The target is the bacterial biopolymer transporter ExbD.

Target sequence: MAYNLKMNDSGLSGNVIHSWTVPIVLDKLTVKEIIKIRVEREVEKYNETTAGYFNGLIQPKEAESTKEGFRLKEKRKIDTKEQVEKAIKGFEENSFLVLINDSQVDNLDEVIELTENTEISFVKMIPLVGG

Starting binder sequence: MLERVLRELRRRGVLKGEPSPEQVRRLAAIVARLLGVDEDAISEEEFERLALGMVRRLSRRILRAIVEEAMAQ

Structure prediction before any mutation:
Amino acid sequence: MAYNLKMNDSGLSGNVIHSWTVPIVLDKLTVKEIIKIRVEREVEKYNETTAGYFNGLIQPKEAESTKEGFRLKEKRKIDTKEQVEKAIKGFEENSFLVLINDSQVDNLDEVIELTENTEISFVKMIPLVGG
Amino acid sequence: MLERVLRELRRRGVLKGEPSPEQVRRLAAIVARLLGVDEDAISEEEFERLALGMVRRLSRRILRAIVEEAMAQ
């Protein structure tokens, strides 16, 4: 049965920055699949707009970081597969955290049992050292 | 300072022993930086509340790294 999976960007204090829903038909997904779903949505939205900024988890190649997001040097579509691969590496390096119902998960292969009450949060992380 | 946070860190098994006042100060600074808050701009009670929430959300692995950074001299 299809339902709307709740996702948000949030800070470590629990503050919600941006929220949305994703229609899904499965009641179980791995952490890796959850990240893939998020990144695919970001790239699809960017590639469908004329805006020059990519507001996603990971800086795409040939882009500049700005306070409005990542600005690409040339108007081009972002490669979805490339961005997913970068996001997986970013998760492994703790560039961002994934929280399921307000609790961090840190294993890509962990299977998450989903319900209509499940909330998934993505939290960009600053370095603990050198910060 | 941070008594509830220290209790929670002990409960999670990532803090052992009694940290020195300097170590507690370092922990507070690291936590403030991670939360993106200015300790001087909010009450001690509010800071402790935010810090406790953060500690409850994070995995033991991340918490251990935070504690180890604060305990290093």

All structures and binding effects described here are computed rather than measured, and they could be mistaken.

## Variant 1: Glu39→Pro and Ile62→Gln

The binder's Glu39 lies in a loop and makes no lasting contact with the target, while Ile62, in helix 4, grazes the target's Asn94 and Gln104. Together the substitutions seem to hurt predicted binding, and the variant has no reliable bound pose. Proline may constrain the loop, or glutamine may fit poorly, but the effects cannot be separated. The starting design remains the parent sequence, on which the next substitutions are made.

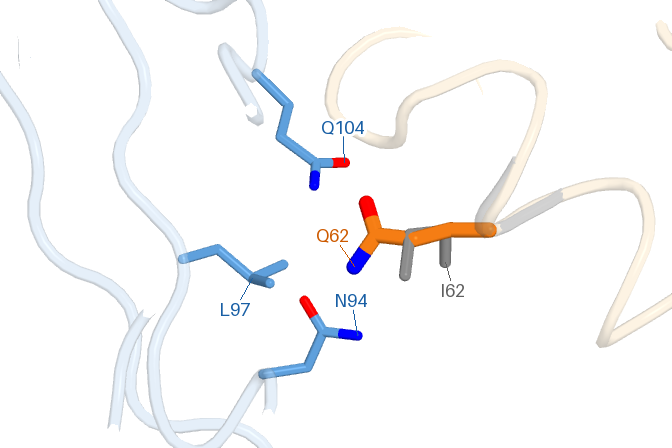
Ile62→Gln is overlaid on the parent pose, with the old side chain gray, the new one orange, and the target's Asn94, Leu97 and Gln104 blue. Here and below, any dashes link polar atoms that lie close in one sampled model; the text follows the consensus of the predictions, so the two can differ.

## Variant 2: Arg61→Phe

Arg61, in the binder's helix 4, rests against the target's Asp106 and forms a salt bridge with it. The predicted effect of Arg61→Phe on binding is strongly negative, so arginine stays. No dependable complex emerges, probably because an aromatic ring offers neither charge nor hydrogen bond donors to this acidic spot.

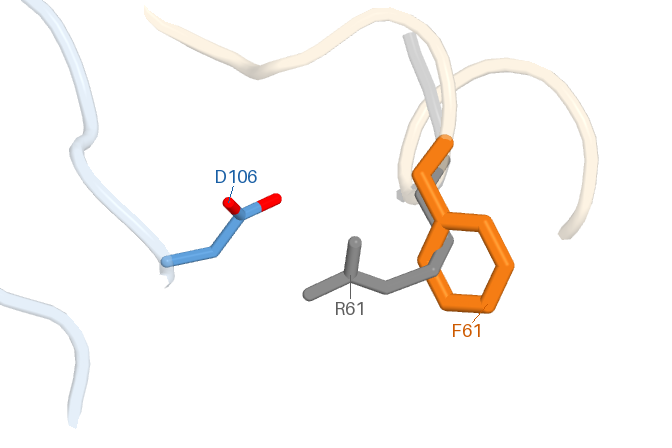
Arg61→Phe is overlaid on the parent pose beside the target's Asp106.

## Variant 3: Leu58→His

Here Leu58→His is examined, at a binder loop residue that lies against the target's Leu12. Modelled binding is diminished, and leucine is kept. The variant cannot be placed on the target with confidence. Histidine's polar ring is likely a poor partner for a nonpolar leucine.

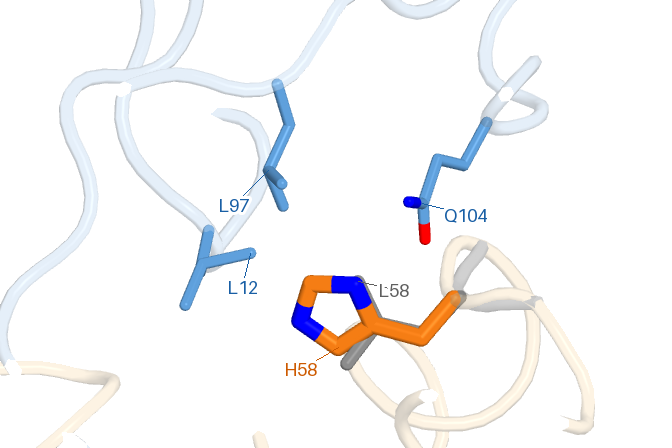
Leu58→His is overlaid on the parent pose near the target's Leu12, Leu97 and Gln104.

## Variant 4: Arg57→Asn and Ile62→Phe

Arg57, in the binder's helix 3, hydrogen bonds to the backbone of the target's Leu12, lies against Leu99 and Asp102, and forms a salt bridge with Asp102. Its own backbone pairs with that of the target's Gln104. The binder's Ile62 only brushes the target.

This change seems to hurt predicted binding, leaving the pose uncertain and the parent sequence unchanged. Asparagine lacks arginine's reach and charge, though crowding by Phe62 could also be responsible.

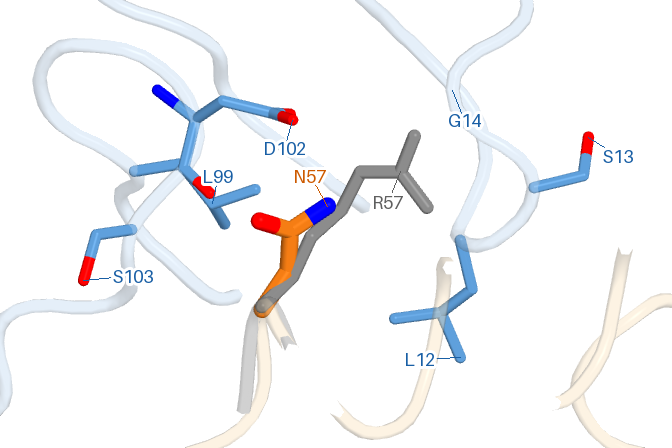
Arg57→Asn is overlaid on the parent pose near the target's Leu12, Leu99 and Asp102.

## Variant 5: Leu34→Ile and Glu69→Arg

In the binder's helix 2, Leu34 nestles against the target's Ile126 and Leu128. Glu69, in binder helix 4, lightly touches the target's Leu128 and Val129. The computed effect of the pair on binding is negative, and neither is kept. With no trustworthy pose, the cause is open: isoleucine branches closer to the backbone than leucine, while arginine reverses the charge at position 69.

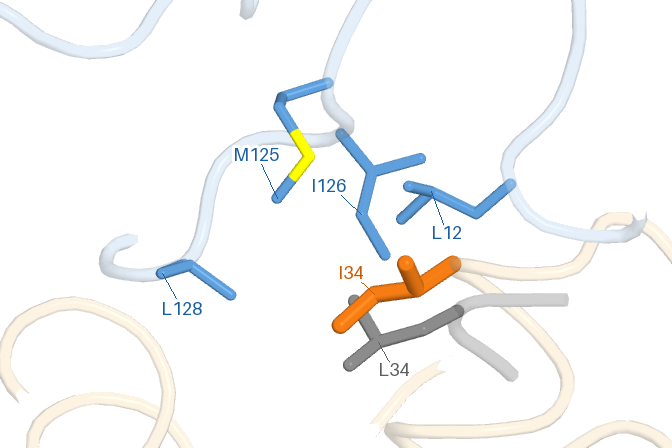
Leu34→Ile is shown with the target's Leu12, Met125, Ile126 and Leu128.

## Variant 6: Leu34→Tyr and Glu69→Asn

Here the same binder positions, both beside the target's Leu128, receive tyrosine and asparagine. Binding is predicted to weaken, so the parent sequence stands. The binding mode is again unresolved. Tyrosine's rigid ring and hydroxyl may not suit the nonpolar patch, although asparagine, which tends to disfavor helices, may contribute.

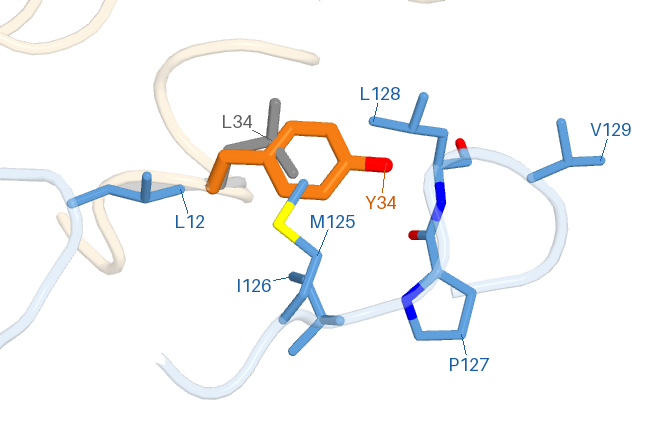
Leu34→Tyr is overlaid on the parent pose beside the target's Leu12 and Met125 through Val129.

## Variant 7: Leu34→Arg and Arg57→Glu

The binder's Leu34 covers the target's Ile126 and Leu128, and its Arg57 pairs with the target's Asp102. These substitutions seem to hurt predicted binding badly, and both are discarded. No convincing pose is found. Either could explain it, since Arg34 would bring charge to a hydrophobic surface and Glu57 would face an acid that repels it.

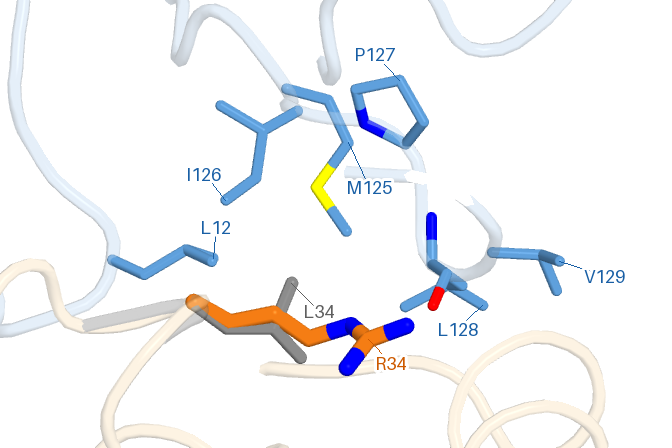
Leu34→Arg is overlaid on the parent pose beside the target's Leu12 and Met125 through Val129.

## Variant 8: Ile62→Thr

The binder's Ile62 makes only glancing contact with the target's Asn94 and Gln104. The predicted effect of Ile62→Thr on binding is positive, and this variant becomes the parent sequence.

Thr62 hydrogen bonds to the target's Gln104. Threonine keeps isoleucine's branched shape but is smaller and carries a hydroxyl, which plausibly suits these amide neighbors. The glutamine of variant 1 is polar too, so compact size may matter, though the accompanying proline clouds that comparison.

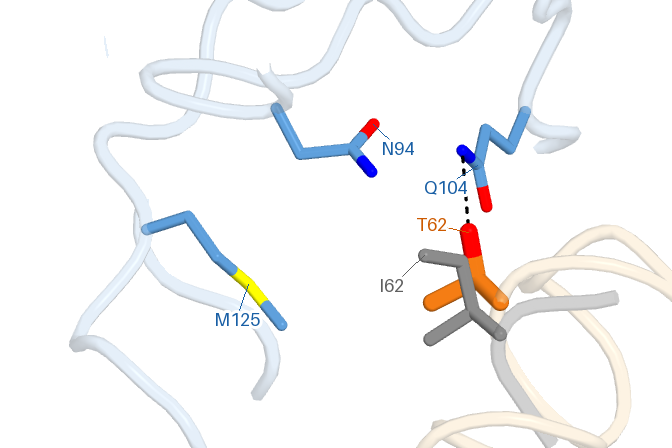
Ile62→Thr is shown with the target's Asn94, Gln104 and Met125.

## Variant 9: Leu34→Ile

Here Leu34→Ile is examined alone. In the current parent sequence, the binder's Leu34 sits against the target's Met125 and Leu128. Computed binding is diminished, and leucine stays.

Ile34 keeps the contact with Leu128 but loses Met125, and a contact gained between the binder's Leu58 and the target's Leu12 does not compensate. Branching near the backbone probably shortens the side chain's reach across the patch.

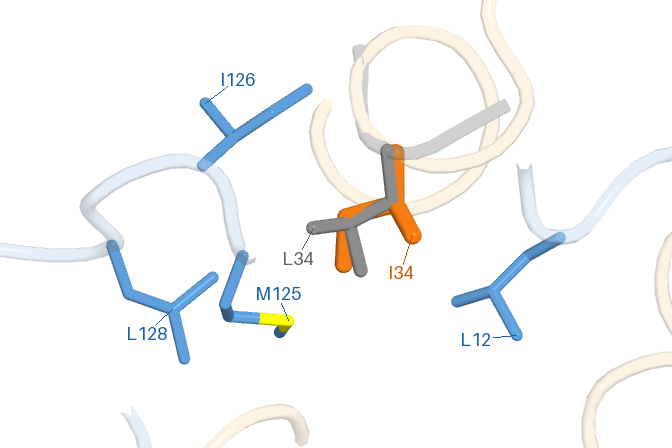
Leu34→Ile is shown among the target's Leu12, Met125, Ile126 and Leu128.

## Variant 10: Val31→Ile and Glu69→Ala

Val31, in the binder's helix 2, has no persistent target contact, whereas its Glu69 now leans on the target's Leu128 and Val129. The double change seems to help predicted binding, and both substitutions are carried forward.

Ile31 still makes no regular contact, Ala69 lies against the target's Leu128, and the binder's Leu34 gains contact with the target's Leu12. Alanine removes a charge beside nonpolar residues and favors helices, while isoleucine may adjust the binder's internal packing. Neither can be credited alone.

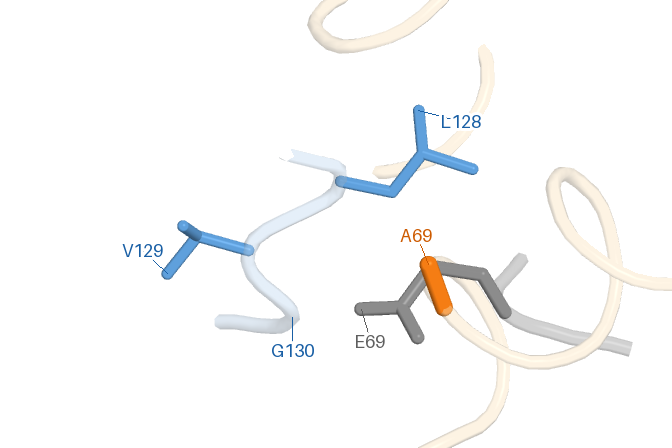
Glu69→Ala is shown with the target's Leu128, Val129 and Gly130.

## Variant 11: Ala65→Glu

Ala65, in the binder's helix 4, just reaches the target's Leu128. The modelled effect of Ala65→Glu on binding is positive, so glutamate joins the parent sequence.

Glu65 hydrogen bonds to the target's Asn94, and the binder's Thr62 now does so as well. A carboxylate is a natural partner for an asparagine amide, and a polar side chain here may help settle helix 4 against the target.

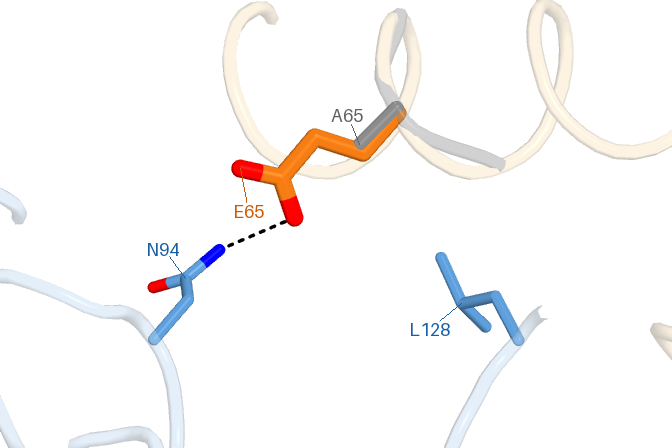
Ala65→Glu is shown with the target's Asn94 and Leu128.

## Variant 12: Leu58→His and Thr62→Leu

Here two binder residues change: Leu58, which now skims the target's Leu12, Leu97 and Gln104, and Thr62, which hydrogen bonds to the target's Asn94 and Gln104. Predicted binding is greatly diminished, and neither substitution is retained.

The complex has no well-defined pose. Histidine is already unfavorable by itself in variant 3, and leucine cannot make threonine's side-chain hydrogen bonds, so both may contribute.

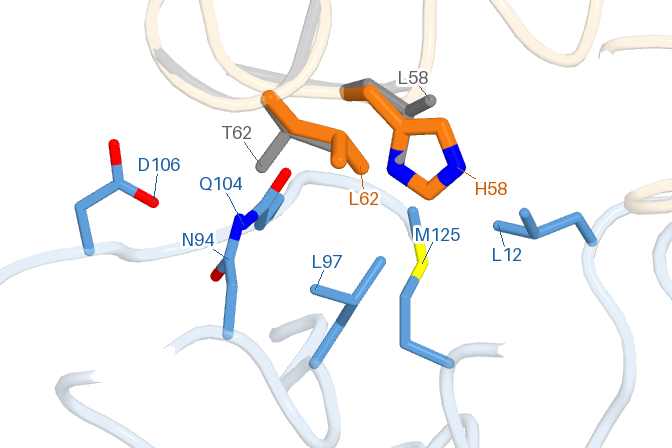
Thr62→Leu and Leu58→His are overlaid on the parent pose near the target's Leu12, Asn94, Leu97 and Gln104.

## Variant 13: Leu58→Gln

The binder's Leu58 sits loosely beside the target's Leu12, Leu97 and Gln104. The Leu58→Gln change seems to hurt predicted binding severely, so leucine remains. As with histidine, no reliable pose results. The site appears to need a nonpolar side chain even though leucine's contacts are light, perhaps because a polar group would shed water without finding a good partner.

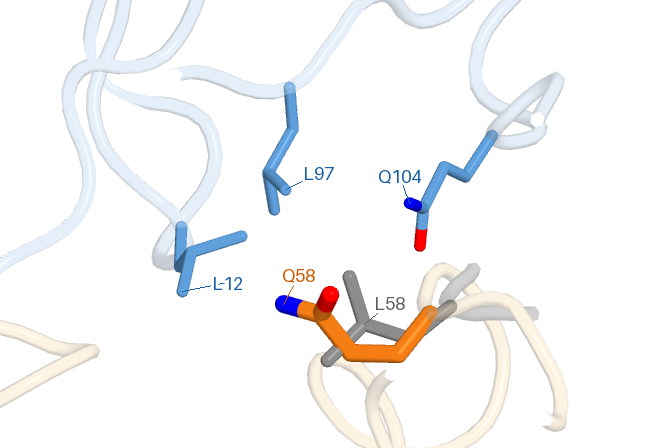
Leu58→Gln is overlaid on the parent pose near the target's Leu12, Leu97 and Gln104.

## Variant 14: Glu65→Asp

The binder's Glu65 hydrogen bonds to the target's Asn94. The computed effect of Glu65→Asp on binding is roughly neutral, and the parent sequence keeps glutamate.

The shorter Asp65 only grazes the target's Asn94 and Leu128, and the binder's Arg61 stops resting on the target's Asp106. The contacts do not explain why these losses cost so little. The Glu65 hydrogen bond is therefore unlikely to account for all the gain in variant 11, and the negative charge common to both residues may matter.

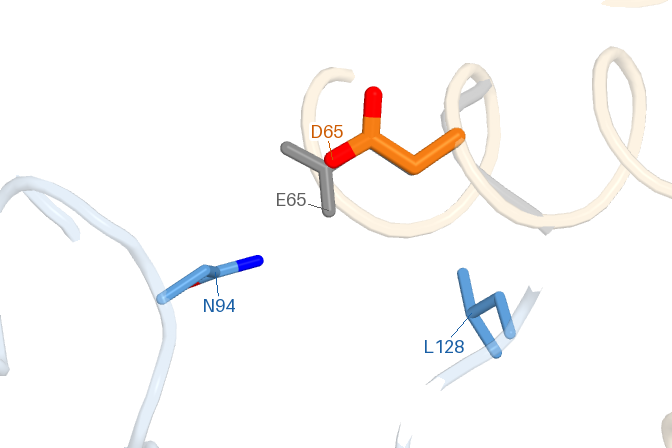
Glu65→Asp is shown with the target's Asn94 and Leu128.

## Variant 15: Leu34→Phe and Ser59→Leu

Here the substitutions fall on separate parts of the interface. The binder's Leu34 contacts the target's Leu12, Met125, Ile126 and Leu128. Ser59, in a binder loop, hydrogen bonds to the target's Gln104 and Asp106, with its backbone also bonding to Gln104.

Binding is expected to fall sharply, and both are dropped. The variant has no credible pose. Leucine removes serine's hydroxyl and adds bulk at a polar site, while phenylalanine may be too rigid for position 34, but their shares are unknown.

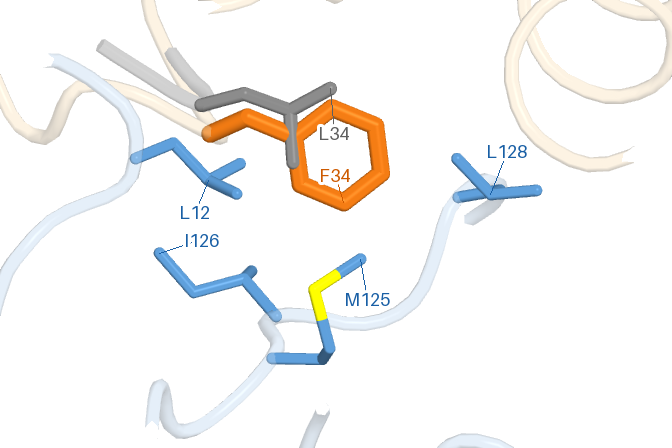
Leu34→Phe is shown with the target's Leu12, Met125, Ile126 and Leu128.

## Variant 16: Arg57→Tyr and Arg61→Asn

The binder's Arg57 engages the target's Leu12, Leu99, Asp102 and Gln104. Its Arg61 now hydrogen bonds to the backbone of the target's Glu92 and lies along Asn94 and Asp106. Replacing both seems to hurt predicted binding greatly, so the arginines stay.

Tyr57 still touches the target's Asp102 and keeps the backbone pairing with Gln104, but the salt bridge, the Leu12 hydrogen bond and the Leu99 contact disappear. Asn61 scarcely reaches the target's Asp106, and the binder's Thr62 loses its bond to Asn94. This acidic region probably favors long, positively charged donors.

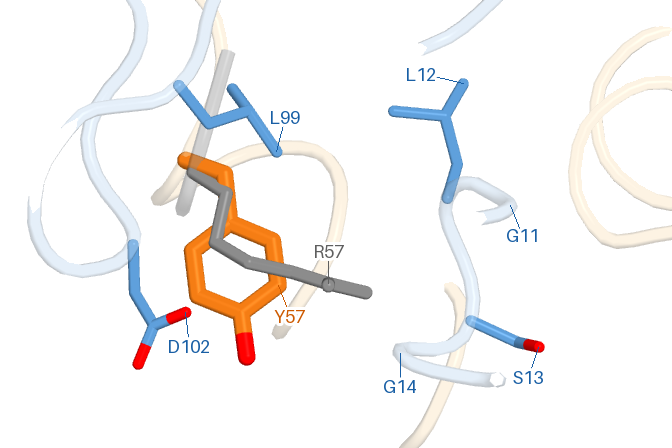
Arg57→Tyr is shown with the target's Gly11 through Gly14, Leu99 and Asp102.

## Variant 17: Leu34→Met and Leu58→Phe

The binder's Leu34 lies against the target's Leu12, Met125, Ile126 and Leu128, while its Leu58 only brushes Leu12, Leu97 and Gln104. The predicted effect of the pair on binding is positive, and both are adopted.

Met34 keeps all of leucine's partners, and Phe58 settles firmly against the target's Leu12 and Leu97, although the binder's Leu35 loses contact with Leu12. The larger nonpolar ring plausibly fills space that leucine leaves open, while flexible methionine may adapt well to its patch. Neither substitution is tested alone, so the credit belongs to the pair.

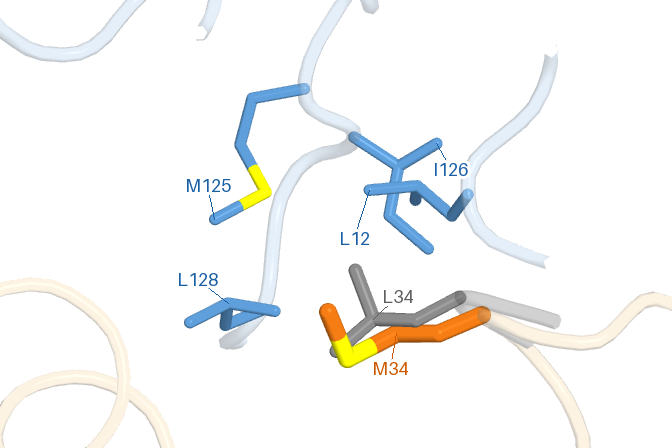
Leu34→Met is shown with the target's Leu12, Met125, Ile126 and Leu128.

## The resulting design

Variant 17 is the best design overall, carrying Val31→Ile, Leu34→Met, Leu58→Phe, Ile62→Thr, Ala65→Glu and Glu69→Ala. Its interface is modelled with confidence, and its predicted binding is far better than that of the starting design.

Final binder sequence: MLERVLRELRRRGVLKGEPSPEQVRRLAAIIARMLGVDEDAISEEEFERLALGMVRRFSRRTLREIVEAAMAQ

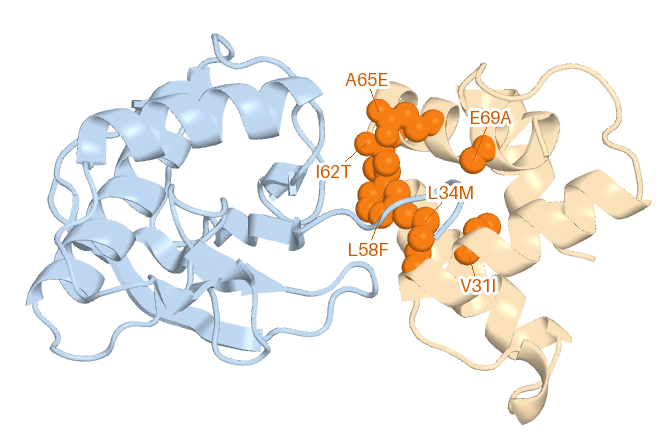
The whole final complex is shown with the target pale blue, the binder pale orange, and side chains that differ from the start as orange spheres.

## What the target wants from a binder

The predictions favor nonpolar side chains over the target's Leu12, Leu97, Met125, Ile126 and Leu128. Binder position 34 suits methionine or leucine, and position 58 suits phenylalanine or leucine, with Met34 and Phe58 the best pairing tried. Ala69, introduced together with Ile31, sits at the edge of this surface. The binder's Arg33 hydrogen bonds to the backbone of the target's Pro127 and Leu128, and its Leu35 touches Ser13, but neither is varied.

On the polar side, the predictions favor arginine at binder position 57, facing the target's Asp102, and at 61, near Glu92 and Asp106. They also favor small hydroxyl side chains, with Ser59 bonding to the target's Gln104 and Asp106 and Thr62 to Asn94 and Gln104. Binder position 65, beside the target's Asn94, takes glutamate or aspartate about equally well.

The clearest things to avoid, each predicted to weaken binding by itself, are histidine or glutamine at binder position 58, isoleucine at 34 and phenylalanine at 61. Aromatic or charged residues at 34, replacements for Arg57, and larger side chains at 59 or 62 also look unfavorable, though that evidence comes only from paired substitutions.